User: This nanobody is designed against the anti-sigma factor antagonist SpoIIAA from Lachnospiraceae.

Target: MVITKSLNGTEETFKVEGRLDTLAAPALLDELEQMDDHVDSVVFDFSELEYISSMGLRALVIASKKVNGALVIKNVSPRIMSILSTTGLDNTIRIE

Starting design: QVQLVESGGGLAQAGGSLRLSCAASGRTFGLYSMAWFRQPPGKEREFVAAGQWSRGNTYYADSVKGRFTISRDNAKNTVYLQMNSLKPEDTAVYYCAAAAPPPGGSIDEEVYWGQGTQVTVSS

Predicted structure:
């Protein structure tokens, strides 16, 4: 898994590439814990995300809570969208 | 079933180096990633480093970046952690982990853990 971060004002974008699997989820959580206190919204760019595990989905929920729901997931592939829909996260997290 | 056996732990001086090994055996096909975690005394287990073999990428906790290197020997089903510039705060039990999804593409991955190997860094 590769994580590329960019900060624009108070919005931080995380581009996540490869597999956000059970062993990779802690790396993303560590990046979220290190976010600047001024960050008030998060964007996940999933344009190159190939797989997400249940632990990866938990990391998305934690991220959403950390910014009080000010989180959007962008560029979701049909496979990843199917996972989000089946688990119900598409009802609680904004997907564009 | 996958069994993981760590080795290479021990006592090191601050500034020194150690190399940990994790040998995987059993049903090792389809292992997509392997990782190192550590549990410092009196603290929760924390992430150290991981490699995902489908893209050949590696990633590290900030506390070890530039000092630790994860690598794999595919021929021996073994992952390594080269630990350089060791600090007393690197003292922990180091655990190897491997993950594989169950057949059928479920998101509920099965994670296998080794027994742990003690690393102690003294000043």
């Amino acid at each position: 898994m590769v994580i590329t971060k960019s900060l624009n004002g108070t919005e931080e974008t995380f581009k996540v590439e490869g597999r956000l699997d059970t062993l990779a989820a802690p790396a993303l959580l560590d990046e979220l814990e290190q976010m600047d206190d001024h960050v008030d919204s998060v964007v996940f760019d999933f344009s190159e995300l190939e797989y997400i595990s249940s632990m990866g989905l938990r990391a998305l929920v934690i991220a959403s809570k950390k910014v009080n729901g000010a989180l959007v997931i962008k560029n979701v592939s049909p496979r990843i969208m199917s996972i989000l829909s089946t688990t119900g996260l598409d009802n609680t997290i904004r997907i564009e | 079933q996958v069994q993981l056996v760590e080795s290479g732990g021990g006592l090191a001086q601050a500034g020194g180096s150690l190399r940990l090994s994790c040998a995987a055996s059993g049903r090792t096909f389809g292992l997509y990633s392997m990782a190192w975690f550590r549990q410092p005394p009196g603290k929760e287990r924390e992430f150290v480093a991981a490699g995902q073999w489908s893209r050949g990428n590696t990633y590290y906790a900030d506390s070890v970046k530039g000092r630790f290197t994860i690598s794999r020997d595919n021929a021996k089903n073994t992952v390594y952690l080269q630990m350089n510039s060791l600090k007393p705060e690197d003292t922990a039990v180091y655990y190897c982990a491997a993950a594989a999804p169950p057949p059928g593409g479920s998101i509920d991955e099965e994670v296998y853990w080794g027994q742990g190997t003690q690393v102690t860094v003294s000043s």

How does it sit?

Model: Nothing here is measured in a lab: structures and outcomes alike come from a model's assessment of the interface. Numbering is sequential along each chain, not an antibody scheme.

CDR1 and framework residue F37 gather around the target's L23, with the binder's S33 hydrogen-bonding to target D21. CDR2 covers the target's N-terminus and sets R55 against target E17, E48 and E50. CDR3 runs along target T22, Y51, S53 and S54. Each variant is compared with the parent sequence, the best design so far.

User: What happens with Y to R at position 32 and A to F at position 97?

Model: Predicted binding is far weaker, and the model cannot place the binder reliably. In the parent, Y32 rests on target R19 and A97 grazes target L23. Arginine may repel R19, or phenylalanine may crowd L23.

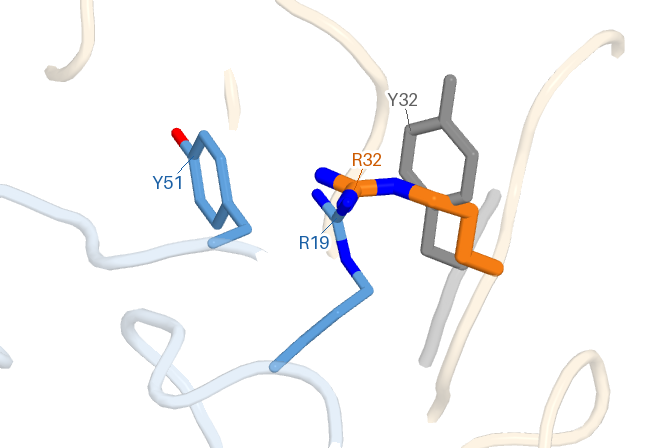
Y to R at position 32 near target R19 and Y51, with the old side chain gray, the new one orange and target residues blue. These views use one predicted model apiece and draw its polar contacts as dashes; only those that persist from model to model count as bonds in the text.

User: And G to D at position 105?

Model: It ranks about the same, so the parent stays. The CDR3 glycine has no lasting contact, while aspartate forms a salt bridge with target R79. Such a pair may gain little if water already satisfies both charges.

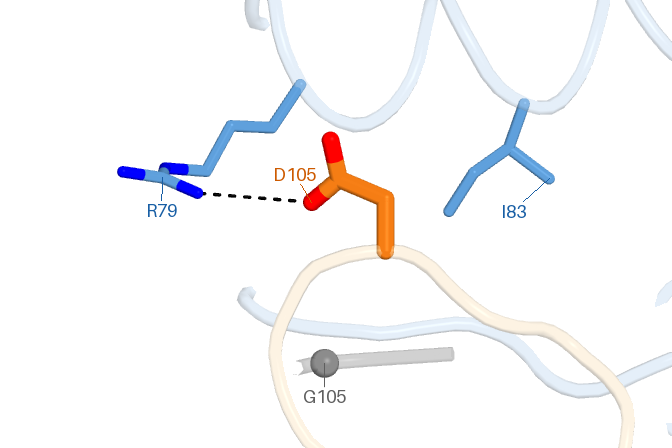
G to D at position 105, with target R79 and I83.

User: What about N to V at position 57, I to H at position 107 and E to S at position 109?

Model: This ranks far worse, with no dependable pose. The parent's N57 touches target M1 and V2, I107 packs against target S53, S54 and I83, and E109 hydrogen-bonds to target T22. Losing the CDR3 packing or hydrogen bonds could explain it, but the swaps cannot be separated.

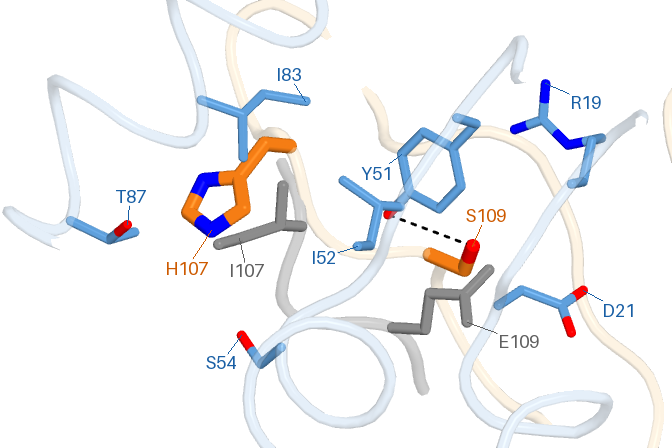
I to H at position 107 and E to S at position 109, with target D21, Y51, S54 and I83.

User: M to W at position 34, Q to L at position 52 and E to V at position 109?

Model: The variant is far less likely to bind, by the model, and its placement is uncertain. M34 hardly meets the target, but Q52 hydrogen-bonds to target D21 and the backbones of M1 and R19. Hydrocarbon side chains cannot replace those bonds or E109's, and tryptophan might strain the nanobody's core.

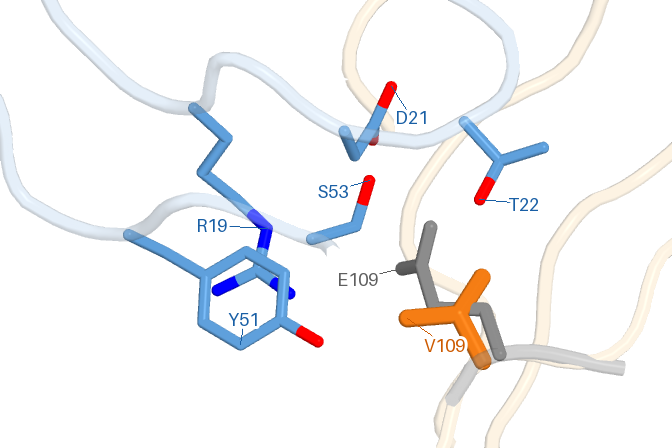
E to V at position 109, with target D21, T22 and Y51.

User: How about S to K at position 33, Y to R at position 59 and A to G at position 99?

Model: Together they are computed to be highly unfavorable, leaving no convincing pose. The parent's S33 and A99 flank target L23, and Y59 lies across target M1, A24 and A27. Long, charged side chains probably suit these largely nonpolar surfaces poorly.

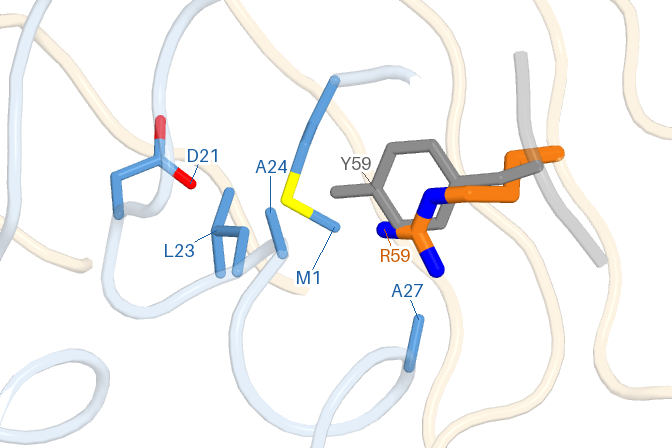
Y to R at position 59, with target M1, A24 and A27.

User: And just S to V at position 33?

Model: That alone is expected to hurt greatly, and the model finds no settled arrangement. Valine removes the hydroxyl that bonds to target D21 and adds a branch beside target L23. The site seems to need something small and polar.

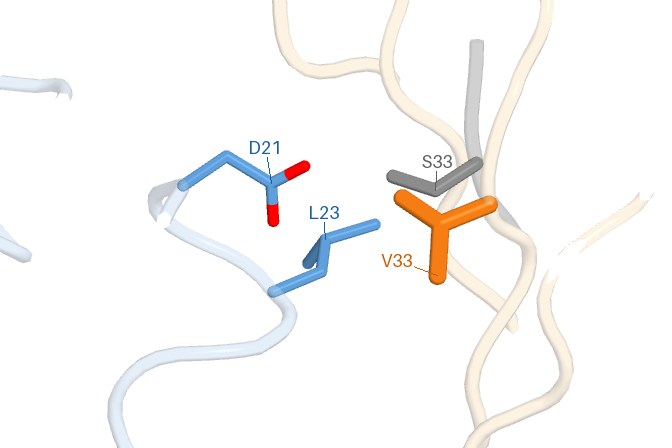
S to V at position 33, with target D21 and L23.

User: What about G to D at position 105, D to E at position 108 and E to D at position 109?

Model: This ranks better and becomes the parent sequence. D105 pairs with target R79, and E108 keeps the hydrogen bond to target S54. The shorter D109 retains the bonds to target T22 and adds a backbone bond to target Y51, while the binder's I107 gains contact with target L57. Since D105 alone changes little, the gain plausibly involves the other swaps refitting the loop.

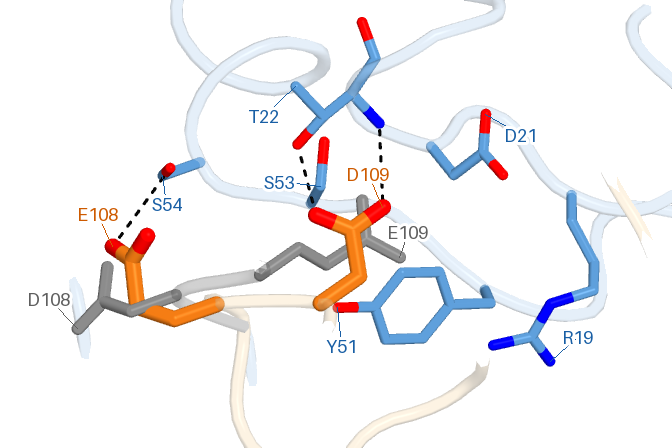
E to D at position 109 and D to E at position 108, with target T22, Y51 and S54.

User: N to S at position 57, S to R at position 106 and D to A at position 109?

Model: Predicted binding is much weaker, and the binder docks differently. S57 loses touch with target V2. Positions 106 and 109 leave target Y51, with R106 now against target V2 and A109 by target M1 and A24. Alanine cannot make D109's side-chain bonds to target T22, which may help release the loop.

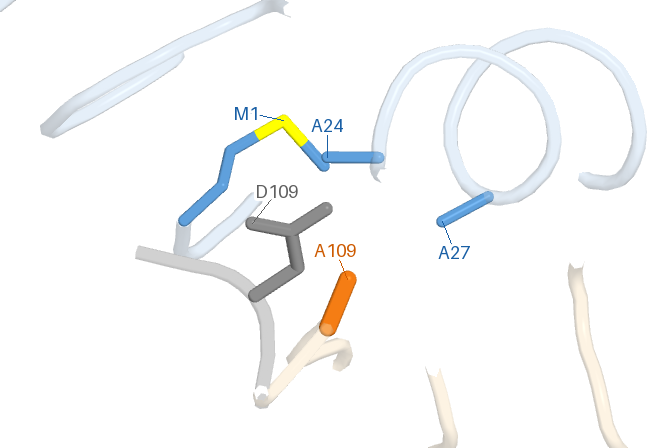
D to A at position 109, with target M1, A24 and A27.

User: S to A at position 33, A to V at position 97 and D to H at position 105?

Model: It ranks far worse, without a trustworthy pose. The swaps remove the hydroxyl facing target D21, enlarge a side chain already touching target L23, and drop the acid paired with target R79. The hydroxyl is a reasonable suspect, given the valine result at 33.

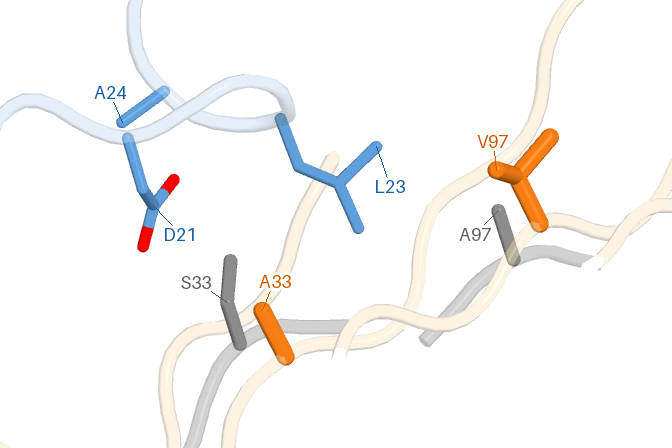
S to A at position 33 and A to V at position 97, with target D21 and L23.

User: What do A to I at position 35 and D to N at position 109 do?

Model: They are expected to hurt badly, and no clear pose emerges. A35 sits against target L23, where isoleucine may not fit. Asparagine removes the like-charge pairing of D109 with target D21, but may be a poorer hydrogen-bond acceptor for target T22. Either swap could be responsible.

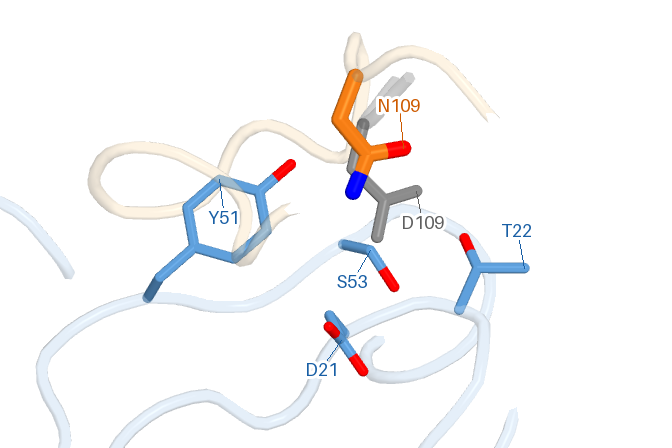
D to N at position 109, with target D21, T22 and Y51.

User: S to L at position 33, Q to W at position 52 and R to F at position 55?

Model: By the model, this is far less likely to bind, with no reliable placement. It replaces both side chains that bond to target D21 and removes R55's salt bridges to target E17, E48 and E50. Bulky hydrophobic groups would probably leave those acids unsatisfied.

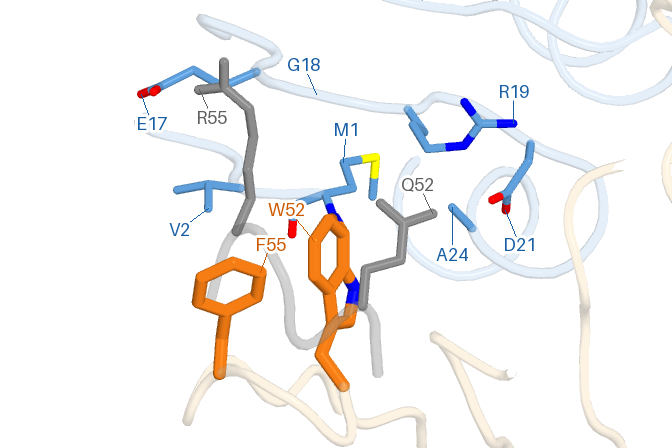
Q to W at position 52 and R to F at position 55, with target E17, R19 and D21.

User: Y to A at position 32, E to T at position 108 and D to M at position 109?

Model: The combination is computed to be very unfavorable, and the pose is unresolved. In the parent, Y32 touches target R19 and D21, while E108 and D109 bond to target S54 and T22. Replacing both acids may loosen CDR3, though no swap is isolated.

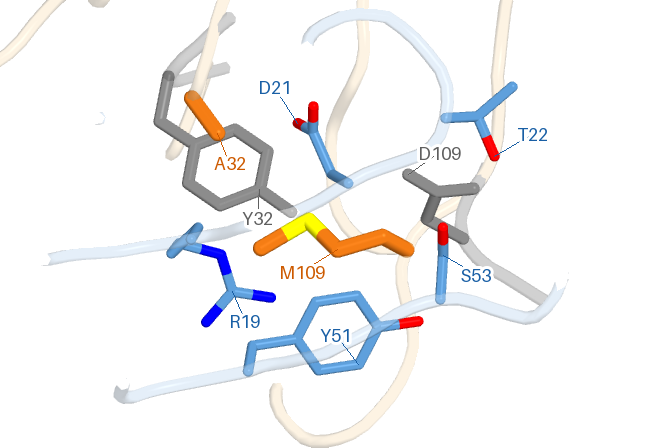
D to M at position 109 and Y to A at position 32, with target R19, D21 and T22.

User: And N to L at position 57?

Model: Predicted binding is much stronger, and this becomes the parent. Here asparagine touches only target V2, whereas leucine packs against target M1, V2 and E17. A nonpolar side chain likely covers this patch better, outweighing Q52's lost hydrogen bond to target D21.

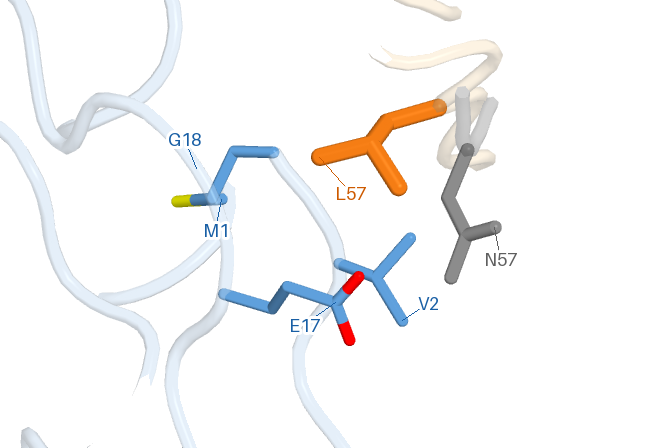
N to L at position 57, with target M1, V2 and E17.

User: What about Y to D at position 32 and A to S at position 99?

Model: The pair ranks better, and both are carried forward. Tyrosine leans on target R19 and D21, whereas D32 forms a salt bridge with R19, and the binder's S33 gains a hydrogen bond to that arginine. S99 only brushes target D21 and L23, trading away alanine's packing on L23. Charge matching is the likelier explanation, but neither swap appears alone.

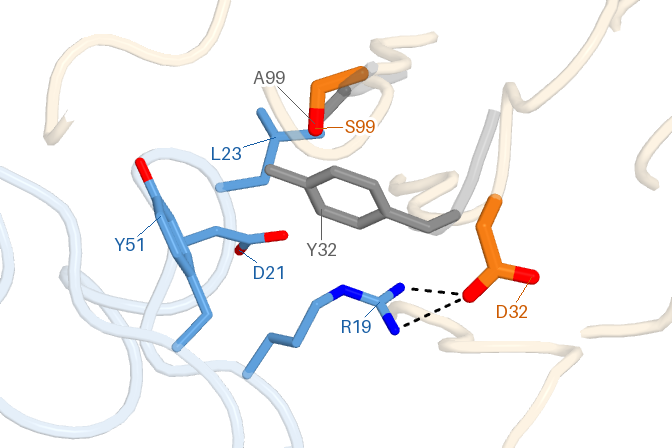
Y to D at position 32 and A to S at position 99, with target R19, D21 and L23.

User: Q to W at position 52, by itself?

Model: It ranks far worse. Tryptophan packs against target M1, R19 and A24, but loses glutamine's bonds to the target backbone. The salt bridge from D32 and the hydrogen bond from S33 to target R19 also disappear, suggesting that the ring disrupts a polar network.

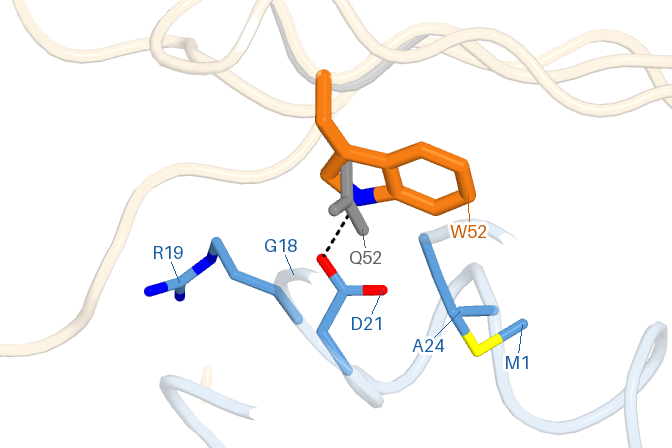
Q to W at position 52, with target M1, R19 and A24.

User: P to L at position 101?

Model: Predicted binding is essentially unchanged, so proline stays. Both residues rest on target R19, and the binder's I107 loses its contact with target L57 at no evident cost.

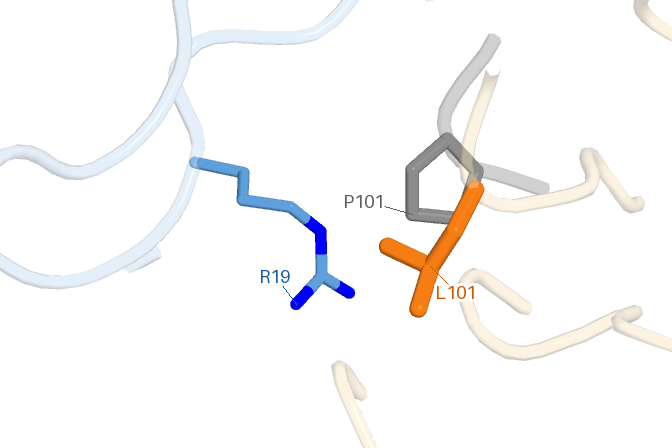
P to L at position 101, with target R19.

User: Y to F at position 59?

Model: This is computed to be roughly neutral, and tyrosine stays. Either ring lies across target M1, A24 and A27, so the hydroxyl appears dispensable.

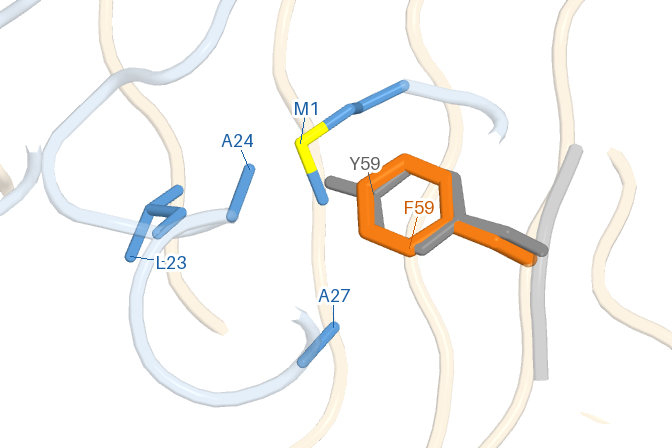
Y to F at position 59, with target M1, A24 and A27.

User: Which design is best overall?

Model: The one carrying D32, L57, S99, D105, E108 and D109. It ranks far better than the start, with a confidently predicted interface.

Final design: QVQLVESGGGLAQAGGSLRLSCAASGRTFGLDSMAWFRQPPGKEREFVAAGQWSRGLTYYADSVKGRFTISRDNAKNTVYLQMNSLKPEDTAVYYCAASAPPPGDSIEDEVYWGQGTQVTVSS

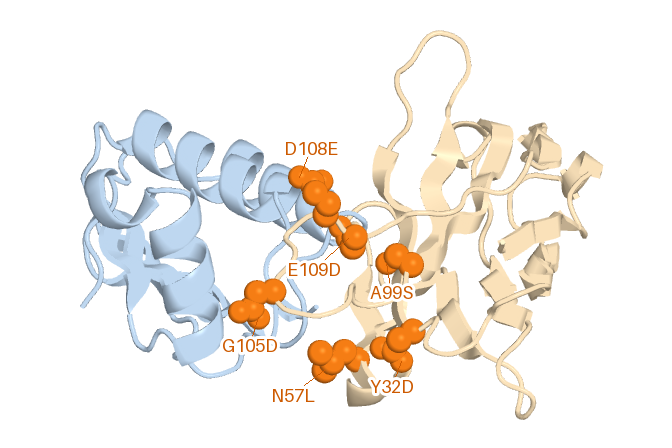
The final complex, with the target pale blue, the binder pale orange and side chains that differ from the start as orange spheres.

User: So what does this target want from a binder?

Model: The predictions favor a polar network around target R19 and D21, built from the binder's D32, S33 and Q52. Beside it, they favor leucine at binder position 57 over target V2 and E17, and tolerate either tyrosine or phenylalanine at 59.

The best design also keeps R55 against the target's acidic cluster, F37 on target L23, I107 against target L57 and I83, and acids at 108 and 109 for target S54 and T22. These are not tested singly, although every variant lacking an acid at 109 ranks far worse. Positions 101 and 105 seem more forgiving.

The clearest things to avoid are valine at 33 and tryptophan at 52. Combined swaps also caution against bulk at 35 and 97, beside target L23. The model favors hydrophobic packing on nonpolar patches, but not at the expense of the central hydrogen bonds.